Researcher: The target is the nucleotide exchange factor GrpE from Geminocystaceae: MINWLKQLFSPSNSQTISNDESSDRTLILETQLQQLKLELKEKENTINNLQAELKLQQQRESEQLESKITSEKQKLFNEIASSLSQLITQQYLLEVEAKPVKPEDIFLVIKRLTKVFEKEGLNFINTVGEVTDFDPNYHQSLNSNVDVNIGDKVIIKIVGISYQNQVIKSAIIQKVIE

The starting minibinder is: SRRRRRRLRRAAQRIFSDALEELGEEDQDVLFIVASAALDYLEDAVENDEVSVEDAVSRFEKIMAKVVAAARSS

Predicted structure:
């Protein structure tokens, strides 16, 4: 009777084991959930900080690039400033004051400008009056009535311009007809 | 805008070709100089949405007509 009653009045071993396992499992899951929420929040904060740092780095790089571009533009403007000033003054004297300006003086300034641009990597595509073989990479025709094919002889009417082997303006040509 | 640039170029080439046929060989150099400068300007203006293709073609046609008229009166 005593052992039977102790077992009957100790159902807490079976209920305690069952309740303890269910209660322990729920507590474990809640602890794991809270740990994952903390890790998620920490990772979100880390992402936000890294994004802010990346944005600042990109801004610094952009500002450095803009400063270098400005510096190179200023260098070029300093090299052409005298020639441009002379051309504007010659134009004013000729057009507004009707004072004679020698063509030779204008050509000297143009030649000086040309040398500055050539030093910077600008090249002229051909020479006016030059006869050469048509190449659509460098030449264009304005005359739609005449077909011009690769290898045809053409005369240069307007020089083209390239920069570091990139064509900026194709030379304008006319087909040589014999 | 690339399409609009091509439309302008095609129309300008037709106008230029007609003007070129009206001029003697001695007068053609001026036409090339003026046409090249006008096209460069008008293509940039169309690219930047400052003028329509139709307005640019009309301006080019007037410029070519002025060059031909000036050459014929000299």
């Amino acid at each position: 009777m005593i052992n039977w009653l102790k077992q009957l009045f100790s159902p807490s071993n079976s209920q305690t084991i069952s309740n303890d396992e269910s209660s322990d499992r729920t507590l474990i899951l809640e602890t794991q959930l809270q740990q994952l929420k903390l890790e998620l929040k920490e990772k979100e904060n880390t992402i936000n900080n890294l994004q802010a740092e990346l944005k600042l780095q990109q801004q610094r790089e952009s500002e450095q690039l803009e400063s270098k571009i400005t510096s190179e533009k200023q260098k070029l403007f300093n090299e052409i400033a005298s020639s441009l000033s002379q051309l504007i003054t010659q134009q004013y004297l000729l057009e507004v004051e009707a004072k004679p300006v020698k063509p030779e003086d204008i050509f000297l300034v143009i030649k000086r400008l040309t040398k500055v641009f050539e030093k910077e990597g600008l090249n002229f595509i051909n020479t006016v009056g030059e006869v050469t073989d048509f190449d659509p990479n460098y030449h264009q025709s304005l005359n739609s009535n005449v077909d011009v094919n690769i290898g045809d002889k053409v005369i240069i009417k307007i020089v083209g311009i390239s920069y570091q082997n990139q064509v900026i303006k194709s030379a304008i040509i006319q087909k040589v007809i014999e | 805008s690339r399409r609009r640039r091509r439309r302008l170029r095609r129309a300008a080439q037709r106008i230029f070709s007609d003007a070129l046929e009206e001029l003697g060989e001695e007068d053609q150099d001026v036409l090339f100089i003026v046409a090249s400068a006008a096209l460069d300007y008008l293509e940039d203006a169309v690219e930047n949405d400052e003028v329509s293709v139709e307005d640019a073609v009309s301006r080019f046609e007037k410029i070519m007509a002025k060059v031909v008229a000036a050459a014929r009166s000299s």

Modeller: Every structure and outcome here is computed, and none is measured.

Researcher: The first step makes R9→F and L20→M in the binder's first helix. R9 hydrogen-bonds to target Q140, and L20 rests against target N143. What happens?

Modeller: The calculation is about indifferent, so the start remains our reference, the design each step modifies. F9 lies against target Q140 and L142, while M20 only grazes target Q174. Gains and losses may cancel.

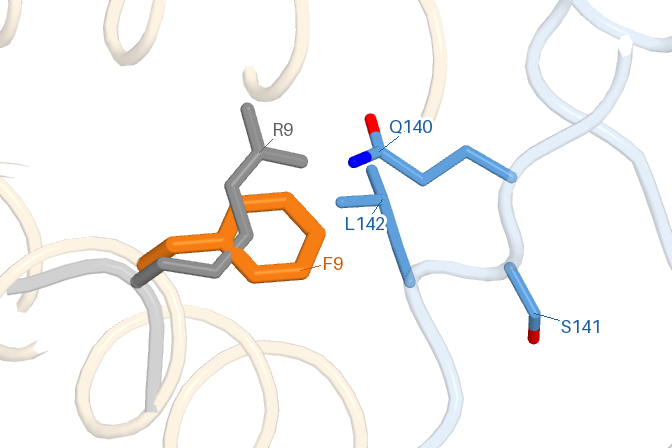
R9→F near target Q140 and L142, with the old side chain gray, the new one orange and target residues blue. Dashes in these pictures mark polar contacts in a single prediction; a bond that most other predictions lack is treated as absent in the text.

Researcher: Next come R9→Y, R14→L and F32→I. R9 bonds to target Q140, R14 brushes target S144, and F32, on the second helix, covers the target's strand residues K157, I158, I172 and Q174.

Modeller: The calculation disfavors them. Y9 keeps the bond and adds packing, and L14 stays peripheral, but I32 misses target I172. Isoleucine may cover this patch less well than a ring.

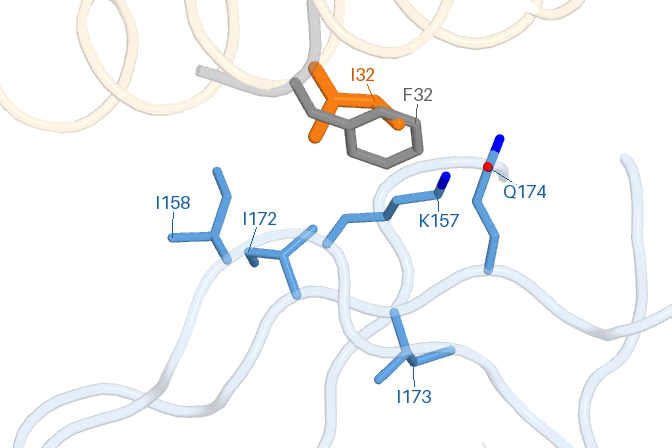
F32→I beside target K157, I158, I172 and Q174.

Researcher: What about Q13→I, F16→D and F32→S? Binder Q13 bonds to the target's S141 backbone, Q13 and F16 touch target L142, and F32 covers the strands.

Modeller: That is strongly disfavored, and no reliable placement emerges. Removing both rings plausibly costs too much nonpolar contact.

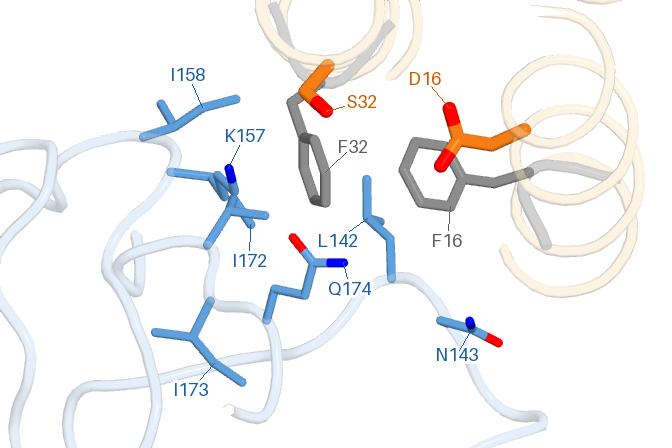
F32→S and F16→D near target L142, I158 and I172.

Researcher: And R14→M, F16→W and F32→W? The old residues skim target S144, touch target L142 and cover the strands, respectively.

Modeller: Heavily disfavored by the calculation, with the binder's position uncertain. The tryptophans might crowd the interface, but there are no dependable contacts to check.

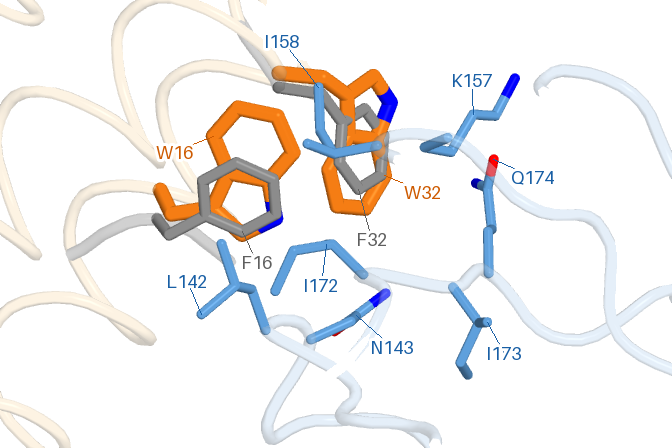
F32→W and F16→W near target L142, K157 and I172.

Researcher: How do F32→D and I33→L fare? Both original residues touch target I158, with F32 spanning the wider patch.

Modeller: They are disfavored by a wide margin. L33 still meets target I158, but D32 retains only target K157. A short, charged side chain probably suits the patch's isoleucines poorly.

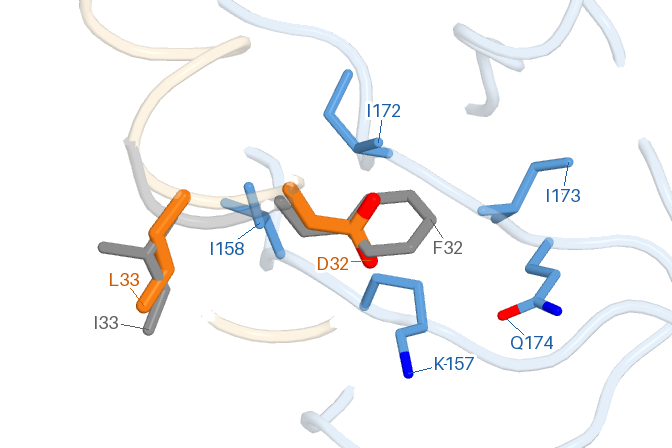
F32→D and I33→L beside target K157, I158 and I172.

Researcher: Take Q28→M and S36→D. Q28 hydrogen-bonds to target Q174, while S36 touches target I158 and bonds to target K169.

Modeller: The result is roughly a tie, and the reference stands. M28 loses its bond. D36 touches target I158 and I172 and forms a salt bridge to target K169, which loses its bridge to binder D40. One acid may simply replace another.

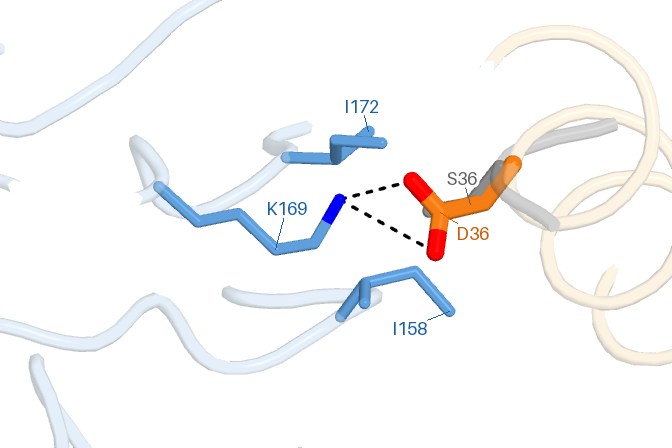
S36→D beside target I158, K169 and I172.

Researcher: Now V30→I and F32→W. Binder V30 has no consistent target contact, whereas F32 lies across the strands.

Modeller: The calculation strongly disfavors the pair. I30 stays uninvolved, W32 trades target I158 for L142, and binder L20 leaves target N143. The larger ring may shift the fit, though its effect isn't isolated.

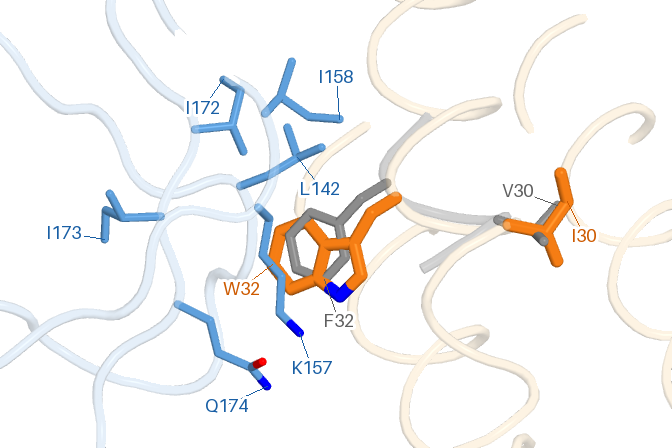
F32→W and V30→I with target L142, I158 and I172.

Researcher: What of R14→G, F16→I and F32→D? They alter the slight touch on target S144, the packing on target L142 and the ring over the strands.

Modeller: Sharply disfavored, with no trustworthy arrangement of the complex. Aspartate 32 is again a suspect, though glycine may also loosen the helix.

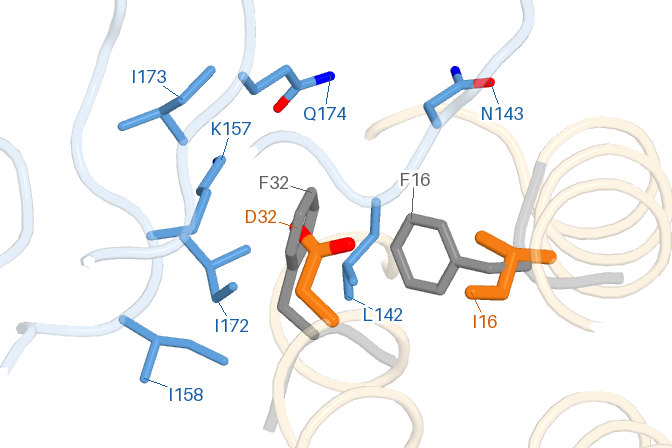
F32→D and F16→I near target L142, I158 and I172.

Researcher: Consider Q28→H and D29→Q. Q28 bonds to target Q174, and D29 makes a salt bridge with target K157.

Modeller: The calculation has no clear preference, so neither is kept. H28 scarcely reaches target Q174, and Q29 bonds to the target's K157 backbone. Those original polar contacts seem replaceable.

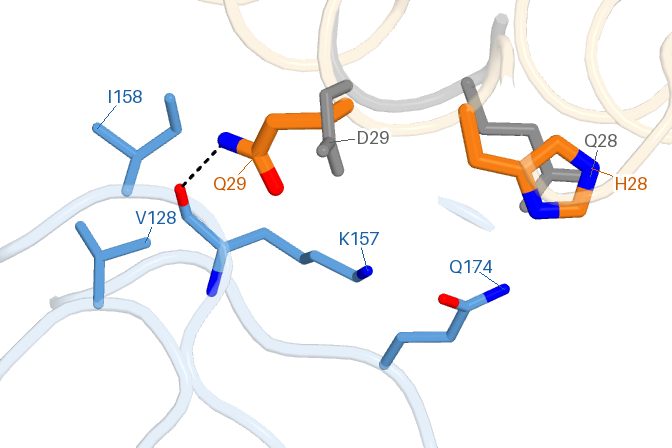
D29→Q and Q28→H near target K157 and Q174.

Researcher: And R9→K, F16→L and F32→Y, at positions meeting the target's Q140, L142 and strand patch?

Modeller: This set is greatly disfavored. All those contacts persist, and Y32 adds a bond to target Q174. Binder S17 gains packing on target N145, while S36 loses its bond to target K169. The contacts don't explain so large a drop.

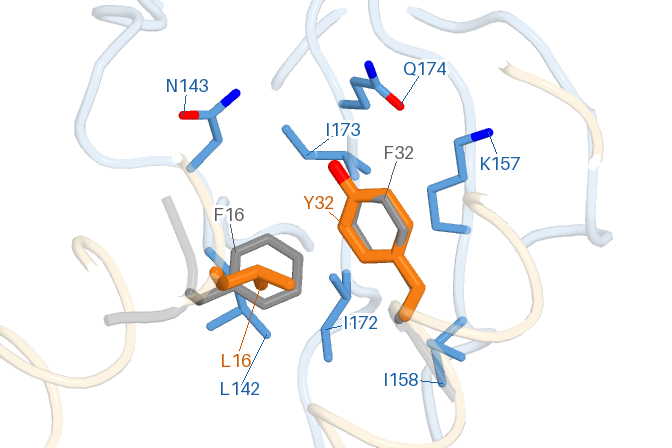
F32→Y and F16→L near target L142, I172 and Q174.

Researcher: Next are F32→L, A35→L and S36→E. F32 covers the strands, A35 grazes target L142, and S36 meets target I158 and K169.

Modeller: The calculation disfavors them heavily. L32 exchanges target Q174 for L142, L35 makes no lasting contact, and E36 bridges to target K169. That bridge perhaps cannot offset the lost ring or the added bulk.

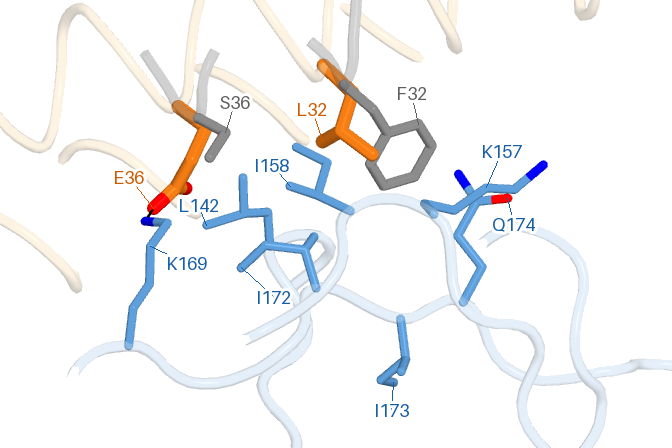
F32→L and S36→E beside target I158, K169 and I172.

Researcher: What about Q13→F and F16→L? Both old residues touch target L142, and Q13 bonds to the target's S141 backbone.

Modeller: Strongly disfavored, and the binder cannot be placed with confidence. F32 is unchanged, so the first helix appears to matter too, though either mutation could be responsible.

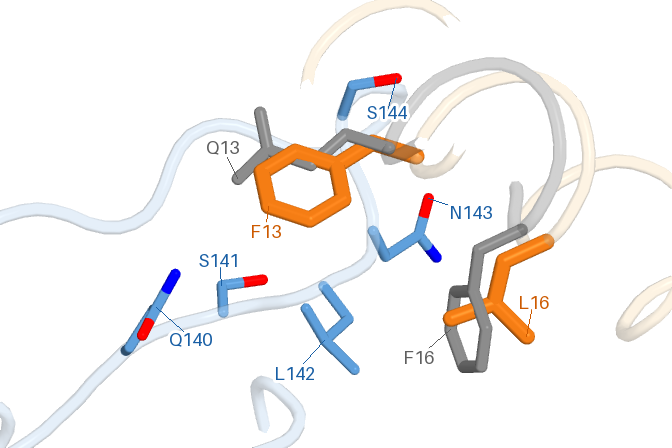
Q13→F and F16→L along the target loop from Q140 to S144.

Researcher: Then S17→G and F32→Y? S17 hydrogen-bonds to target N143 and S144, and F32 sits on the strands.

Modeller: This pair is favored by the calculation and becomes the reference. Y32 keeps the ring's contacts. G17 only skims the target loop, but binder R14 gains a backbone hydrogen bond with target S144, F16 reaches target N143, and D18 bonds to target N145. Glycine may let the helix settle closer, although neither mutation is tested alone.

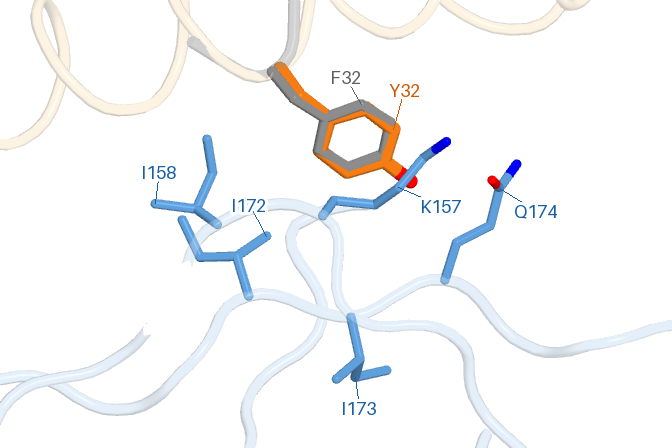
F32→Y beside target K157, I158, I172 and Q174.

Researcher: From there, how do F16→V and Y32→W do? F16 now touches target L142 and N143, and Y32 covers the strands.

Modeller: They are disfavored against the new reference. W32 holds the same partners, but V16 misses target N143. Valine may be too short, or tryptophan too bulky.

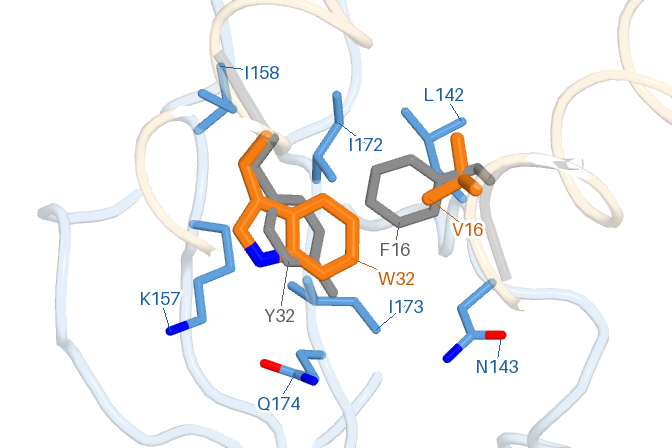
Y32→W and F16→V near target L142, N143 and I158.

Researcher: And Q13→E, R14→K and S36→D? Q13 meets the target's S141 backbone and L142, R14 has its backbone bond with target S144, and S36 bonds to target K169.

Modeller: The calculation favors these, and all are kept. E13 still touches target L142 and swaps its old bond for a backbone-to-backbone one with target S144. K14 keeps its bond and adds one to target N145. D36 meets target I158 and I172 and again takes over the target K169 bridge from binder D40. Closer loop engagement may help, but the credit can't be divided, and S36→D earlier gave only a tie alongside Q28→M.

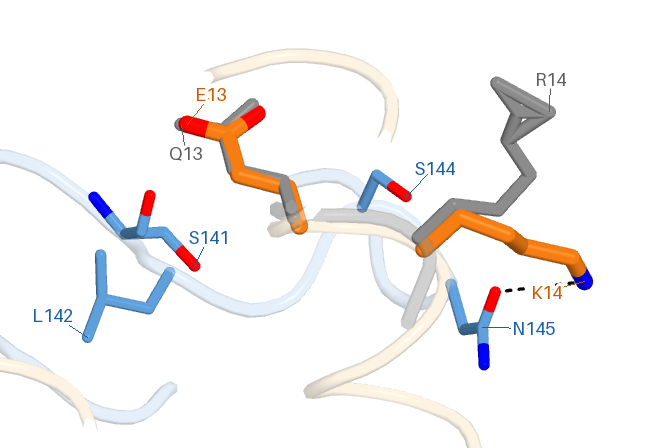
Q13→E and R14→K beside target S141, L142, S144 and N145.

Researcher: Which design is best overall?

Modeller: The one carrying Q13→E, R14→K, S17→G, F32→Y and S36→D, which is favored over the start and has a confidently predicted interface: SRRRRRRLRRAAEKIFGDALEELGEEDQDVLYIVADAALDYLEDAVENDEVSVEDAVSRFEKIMAKVVAAARSS

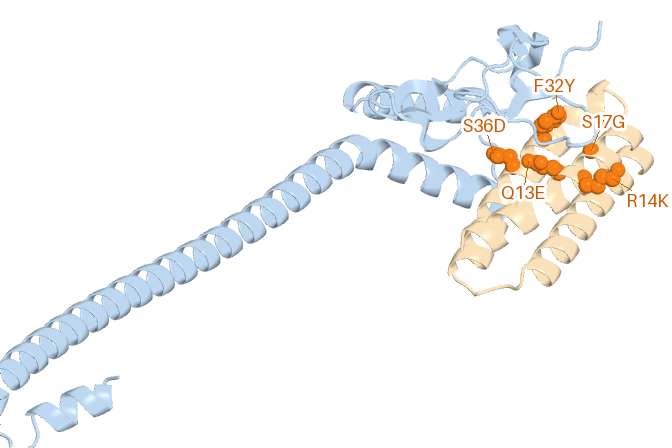
The final complex, with the target pale blue, the binder pale orange and side chains that differ from the start as orange spheres.

Researcher: So what does this target want from a binder?

Modeller: The predictions favor phenylalanine at binder position 16, against target L142 and N143, and phenylalanine or tyrosine at 32, across target K157, I158, I172 and Q174. Every step replacing F16 is disfavored, as is every step putting an aliphatic residue, serine, aspartate or tryptophan at 32. Those changes look best avoided, although each comes with other mutations.

Around the rings, the predictions favor a combination of glycine at binder 17, hydrogen bonds from binder 13, 14, 18 and 21 to the target's S144 and N145, and an acid at binder 36 or 40 facing target K169. Binder positions 9, 20, 28 and 29 appear more tolerant.